The target is adenosylmethionine decarboxylase from Rhizobium.

Target sequence: MDMWDAENTGNAEAIEAAVAQAVHDCRATMLESSYRKYSEDGGVTGFAILAESHICVNTWHEERMVAIDVFFCGSLDPYASITALRDVFRPSRIDISEHKRLLGTRITHPNIVEAL

Starting binder sequence: GSASASFTITVVEDEDKVSPAAKKEAFDLLKKGKINVEVGPDGSYVARNLTFEQLDDFLKVQGYLRRMQYAKSQEELAELFRQLKEFLKEKNQ

Every structure and binding effect here is computed rather than measured.

## Design 1: Arg48Lys/Leu59Phe/Arg66Asn

What does Arg48Lys/Leu59Phe/Arg66Asn do to affinity for the target?

Prediction: It lowers it sharply. The starting binder remains the incumbent, the best design so far.

In the incumbent, loop residue Arg48 rests against target Asp95. On binder helix 2, Leu59 meets target Tyr79 and Ile82, while Arg66 hydrogen-bonds to the target backbone at Gly74 and Leu76. Asparagine may be too short, or phenylalanine too bulky, but the variant has no reliably modelled pose to check.

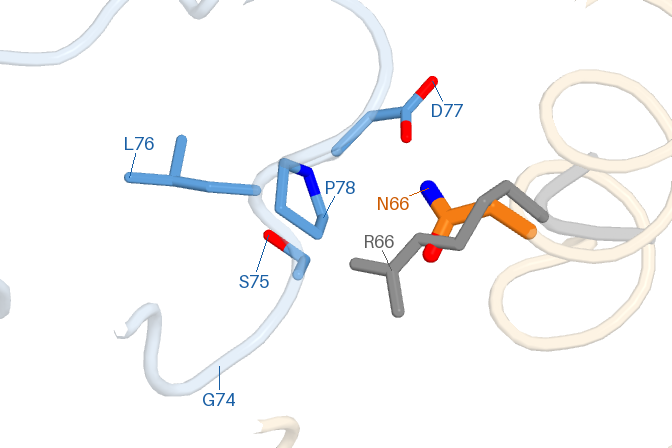
Arg66Asn, with the old side chain gray, the new one orange and target residues Gly74 through Pro78 blue. Throughout, dashed lines are the polar contacts of just the one model drawn; a bond that most other predictions lack is treated as absent in the text.

## Design 2: Phe7Tyr/Val12Leu/Ala47Arg

Can you say how binding shifts, if at all, with Phe7Tyr/Val12Leu/Ala47Arg?

Prediction: It shifts far downward, and the incumbent stays.

On binder strand 1, Phe7 sits among target Ile68, Ile82, Leu85, Ile94 and Ile96, and Val12 touches target Phe71 and Cys73. Ala47, on strand 3, pairs its backbone with target Ile96. Burying a hydroxyl among hydrocarbons could be costly, though the variant's placement is uncertain and no replacement is isolated.

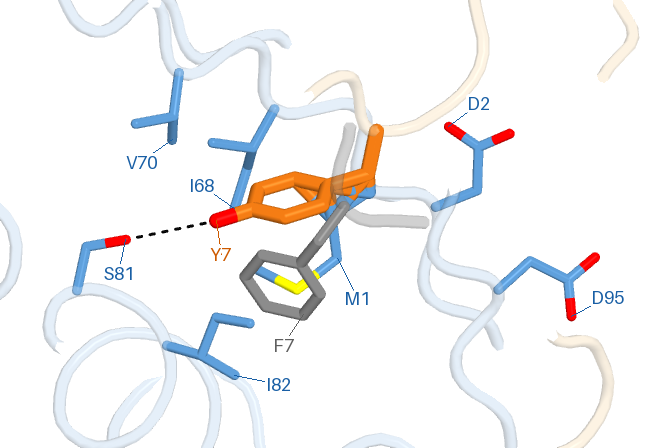
Phe7Tyr, with target residues including Ile68, Val70 and Ile82.

## Design 3: Asp16Gly

Suppose you might order Asp16Gly: does it bind better or worse than the incumbent?

Prediction: Worse; binding drops, so aspartate stays.

Binder Asp16 forms a salt bridge from its loop to target Lys100. Glycine holds no lasting contact, and the binder settles differently, losing its N-terminal hydrogen bonds to target Ser92. The missing charge and a looser loop may both contribute.

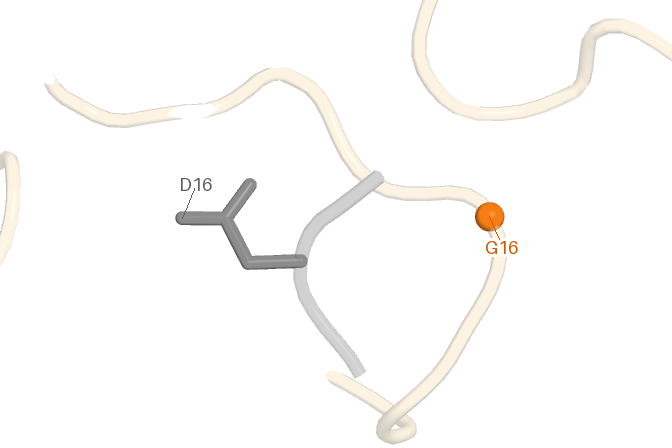
Asp16Gly, with the old binder overlaid on the new pose.

## Design 4: Thr10Leu/Val11Gln/Asp56Tyr

If the binder carried Thr10Leu/Val11Gln/Asp56Tyr, would binding get stronger?

Prediction: No, it would weaken greatly. The incumbent holds.

Binder Thr10 and Val11 lie in strand 1, their backbones paired with the target and their side chains against its Phe71, Arg101 and Lys100. Asp56, on helix 2, forms a salt bridge with target Arg86, which neutral tyrosine cannot reproduce. No dependable pose emerges, so the cause remains open.

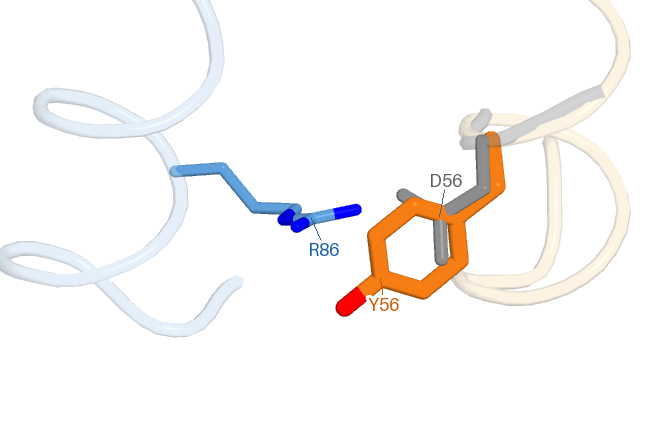
Asp56Tyr beside target Arg86, with the variant overlaid on the earlier pose.

## Design 5: Leu59Val

Which direction does binding move with Leu59Val?

Prediction: Nowhere; it stays about flat, and leucine is kept.

From helix 2, valine reaches target Tyr79 and Ile82 just as leucine does. This patch seems to accept a somewhat smaller aliphatic side chain.

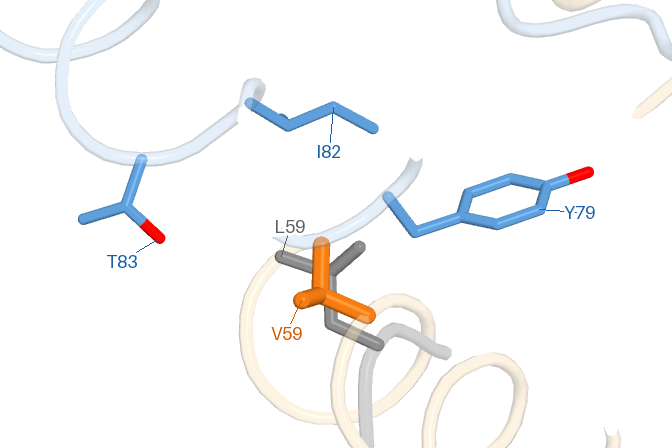
Leu59Val with target Tyr79, Ile82 and Thr83.

## Design 6: Leu77Tyr

What does Leu77Tyr do to affinity?

Prediction: It raises it, and this design becomes the incumbent.

Neither side chain at this helix 3 position touches the target consistently. Elsewhere, binder Phe7 gains contact with target Arg86 and binder Ile9 with target Ile96, while binder Leu50 loses its packing against target Ile94 and Ile96. These contacts do not clearly explain the gain.

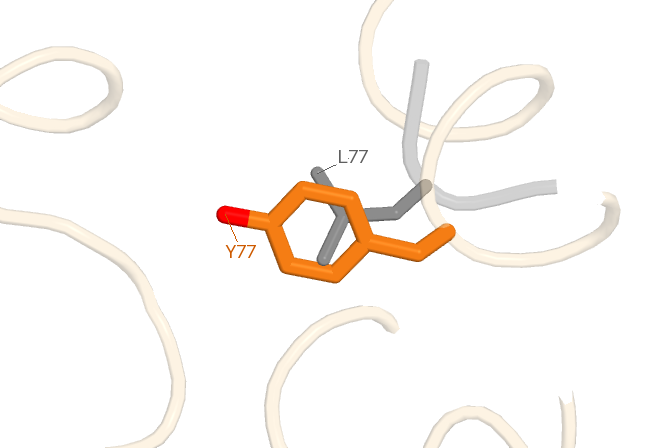
Leu77Tyr, with no target residue near enough to draw.

## Design 7: Ser6Asp/Tyr45Asn/Phe52Leu

How does binding shift, if at all, with Ser6Asp/Tyr45Asn/Phe52Leu?

Prediction: It shifts steeply downward, and none of these is kept.

Binder Ser6 pairs its backbone with target Val66 and Ile68; aspartate loses that pairing and lies near the like-charged target Asp2. On strand 3, Asn45 lacks tyrosine's hydrogen bond to target Tyr79. On helix 2, Leu52 keeps target Arg86 but loses Arg90, Pro91 and Ile94. Any of these losses could matter.

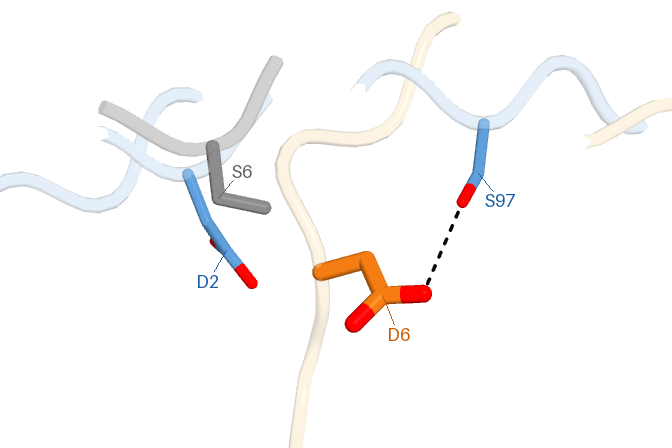
Ser6Asp with target Asp2 and Ser97, the old binder overlaid on the new pose.

## Design 8: Ile9Arg

If you ordered Ile9Arg, would it bind better or worse than the incumbent?

Prediction: Much worse, so isoleucine stays.

Binder Ile9 nestles against target Val70, Pro78, Tyr79, Ile96 and Glu98. Of these, arginine retains only Pro78 and Tyr79, and strand 1 loses backbone bonds to target Ser97, Ser92, Arg64 and Val66. A long, charged side chain in this largely nonpolar site probably unseats the strand.

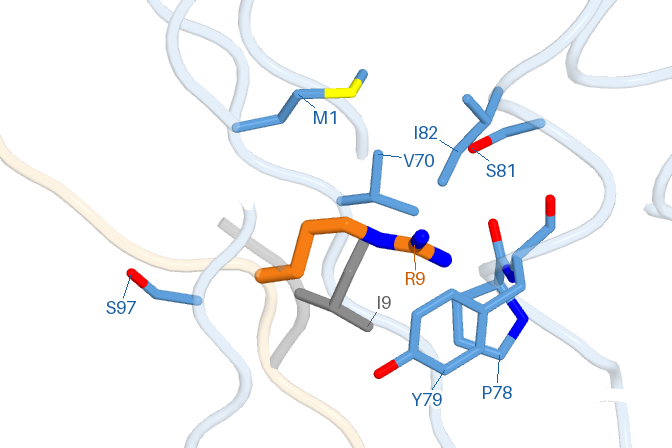
Ile9Arg, with target residues including Val70, Pro78 and Tyr79.

## Design 9: Ala3Ser

If the binder carried Ala3Ser, would binding get stronger?

Prediction: Yes, much stronger. Ala3Ser joins Leu77Tyr in the incumbent.

At the start of strand 1, alanine only pairs its backbone with target Ser92. Serine keeps that, hydrogen-bonds its hydroxyl to the same residue's backbone, pairs with target Arg93 and touches target Arg64. The small polar group plausibly fastens the end of the strand.

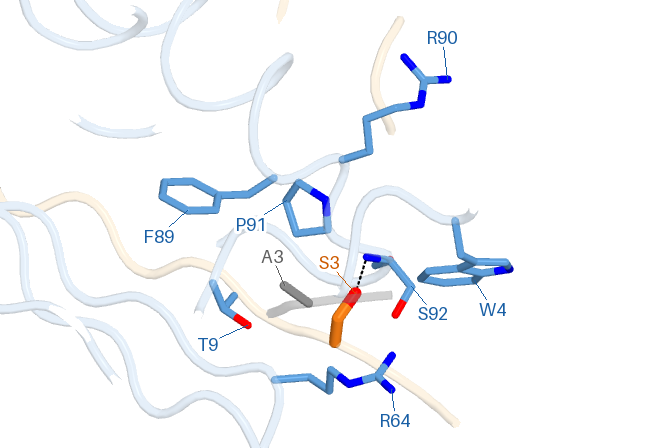
Ala3Ser, with target residues including Arg64, Pro91 and Ser92.

## Design 10: Phe81Lys

Which way does binding move with Phe81Lys?

Prediction: Far downward, leaving the incumbent in place.

Binder Phe81, on helix 3, has no persistent target contact. Lysine engages the target's tail through a salt bridge to Glu114, a hydrogen bond to the Ala115 backbone and contact with Leu116. Meanwhile binder Ser3, Phe7 and Ile9 each lose some packing. New contacts evidently do not guarantee a predicted gain, and the cause of the drop is unclear.

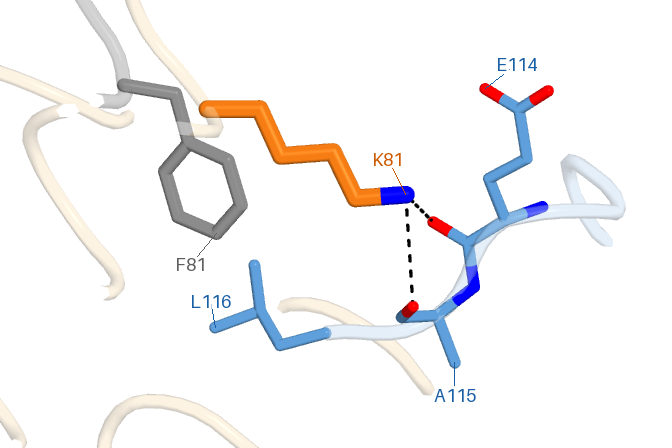
Phe81Lys with target Glu114, Ala115 and Leu116.

## Design 11: Phe52Tyr/Leu59Trp/Gln62Phe

What happens to affinity with Phe52Tyr/Leu59Trp/Gln62Phe?

Prediction: It falls a long way, and the incumbent stands.

All three sit on binder helix 2. Tyr52 stays against target Arg86 but loses Ile94, Trp59 adds a hydrogen bond to the target Tyr79 backbone, and Phe62 leaves target Tyr79 for Glu98. Binder Ser3 also loses its side-chain bond to target Ser92. The combined bulk may disturb the fit, though no single replacement can be blamed.

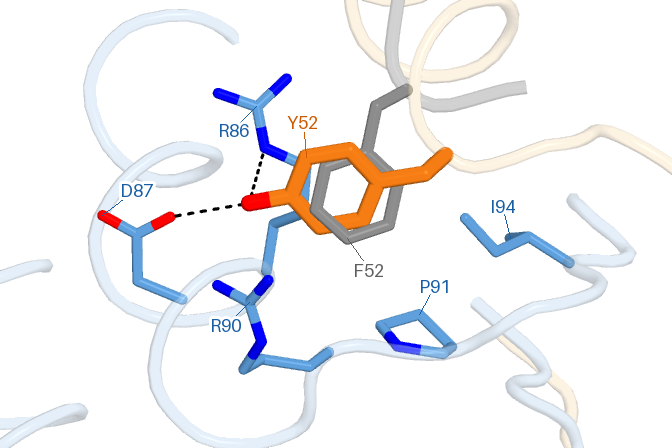
Phe52Tyr, with target residues including Arg86, Arg90 and Ile94.

## Design 12: Gln62Arg/Gln69Asn/Phe81Lys

Can you tell how binding shifts, if at all, with Gln62Arg/Gln69Asn/Phe81Lys?

Prediction: It shifts upward, and all three enter the incumbent.

On helix 2, Arg62 keeps glutamine's contact with target Tyr79 and adds a salt bridge to target Asp77. Position 69 has no stable target contact before or after, and Lys81 again reaches target Ala115 and Leu116. Since Phe81Lys alone is predicted to hurt badly, one or both of its companions must make the difference. The new salt bridge is a likely but unproven explanation.

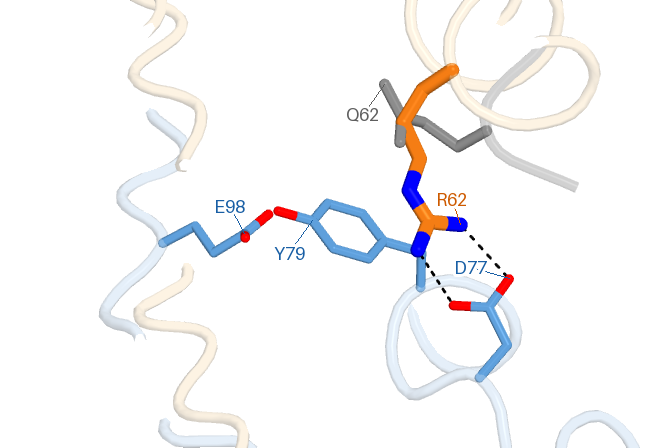
Gln62Arg with target Asp77, Tyr79 and Glu98.

## Design 13: Phe52Gln

You are weighing an order for Phe52Gln: does it bind better or worse than the incumbent?

Prediction: Neither, it is about the same. Phenylalanine stays.

Binder Phe52 lies against target Arg86 and Arg90. Glutamine still leans on Arg86, hydrogen-bonding to it and to the target Pro91 backbone. Polar bonds appear to compensate for the lost ring.

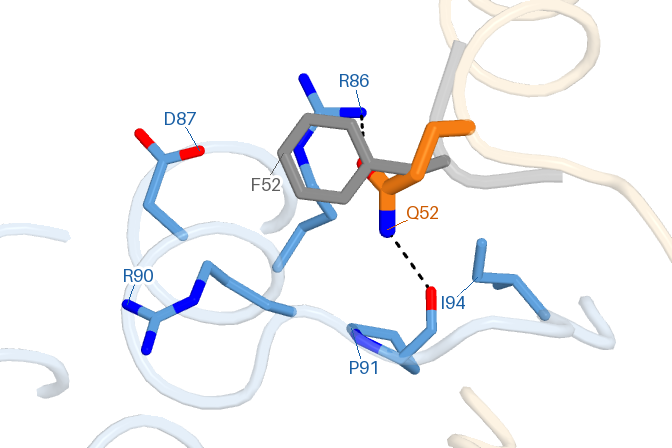
Phe52Gln, with target residues including Arg86, Arg90 and Pro91.

## Design 14: Phe7Met

Would binding get stronger if the binder carried Phe7Met?

Prediction: No, it would weaken severely, so the incumbent is unchanged.

Methionine preserves strand 1's backbone pairing with target Asp95 and Ser97 and still touches Ile68 and Ile82, but it loses Leu85, Ile94 and Ile96. A slim, flexible chain probably cannot fill this hydrophobic pocket as the broad ring does.

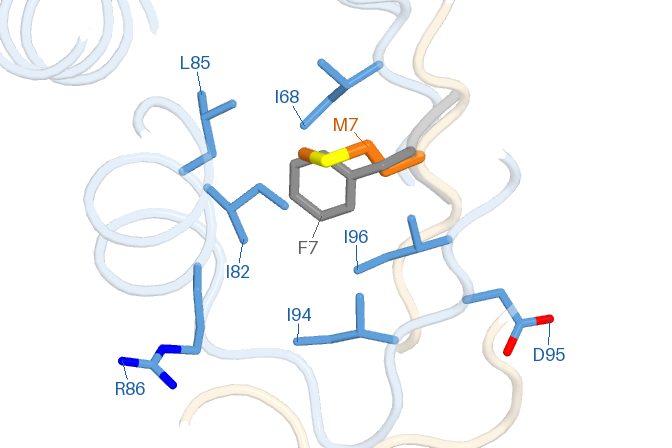
Phe7Met, with target residues including Ile68, Ile82, Leu85, Ile94 and Ile96.

## Design 15: Ser6Ala

In which direction does Ser6Ala move binding?

Prediction: Neither way; it stays roughly level, and serine is retained.

Both residues pair with target Val66 and Ile68 through the backbone of strand 1, so the hydroxyl seems dispensable. That tolerance need not extend to the charged aspartate tried earlier.

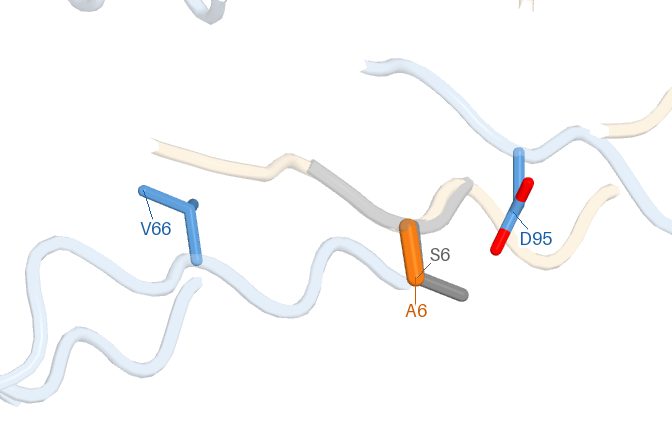
Ser6Ala with target Val66 and Asp95.

## Design 16: Gly43Asp

What does Gly43Asp do to affinity for the target?

Prediction: It lowers it greatly, and glycine stays.

Binder Gly43, on strand 3, only grazes target Glu98 and Lys100. Aspartate forms salt bridges with target Lys100 and Arg106, but binder Ser3 loses its backbone pairing with target Ser92 and Arg93. Accommodating a side chain here may pull the binder out of alignment.

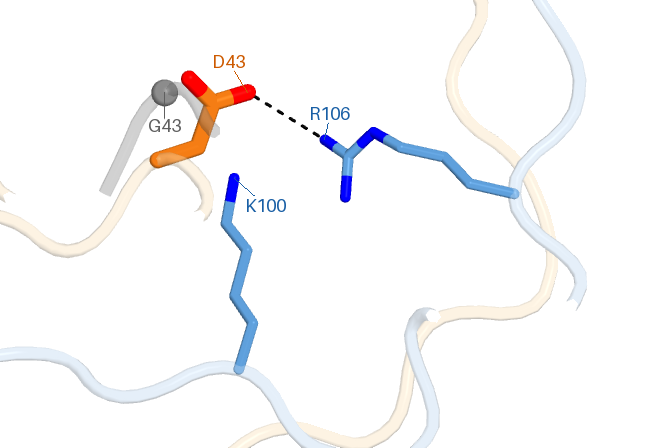
Gly43Asp with target Lys100 and Arg106.

## What the target wants

The overall best is design 12, which carries Ala3Ser/Gln62Arg/Gln69Asn/Leu77Tyr/Phe81Lys. It is predicted to bind far better than the start, with a confidently modelled interface.

Final sequence: GSSSASFTITVVEDEDKVSPAAKKEAFDLLKKGKINVEVGPDGSYVARNLTFEQLDDFLKVRGYLRRMNYAKSQEEYAELKRQLKEFLKEKNQ

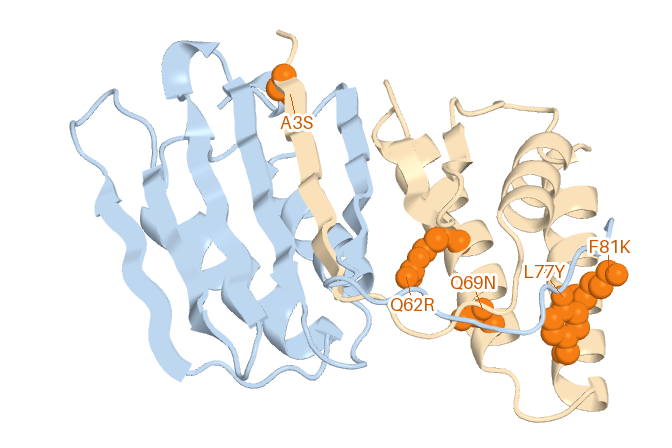
The final complex, with the target pale blue, the binder pale orange and side chains that differ from the start as orange spheres.

The predictions favor a binder whose residues 3 to 12 pair with target strands on both sides. Along that strand they prefer a small hydrogen-bonding serine at 3, phenylalanine filling the hydrophobic pocket at 7 and nonpolar isoleucine at 9, while 6 accepts serine or alanine.

On helix 2, they accept phenylalanine or glutamine at 52 and leucine or valine at 59. The favored design also matches charges, setting binder Asp16, Asp56 and Arg62 against target Lys100, Arg86 and Asp77 respectively, though only Asp16 is tested alone. Binder Tyr77 and Lys81 reach the target's tail, but that lysine is favored only alongside Gln62Arg/Gln69Asn.

The predictions argue against charge at binder position 9, a slimmer side chain at 7, glycine at 16, aspartate at 43 and several bulkier aromatics together on helix 2. They also disfavor variants that gain salt bridges while giving up the central strand's backbone pairing.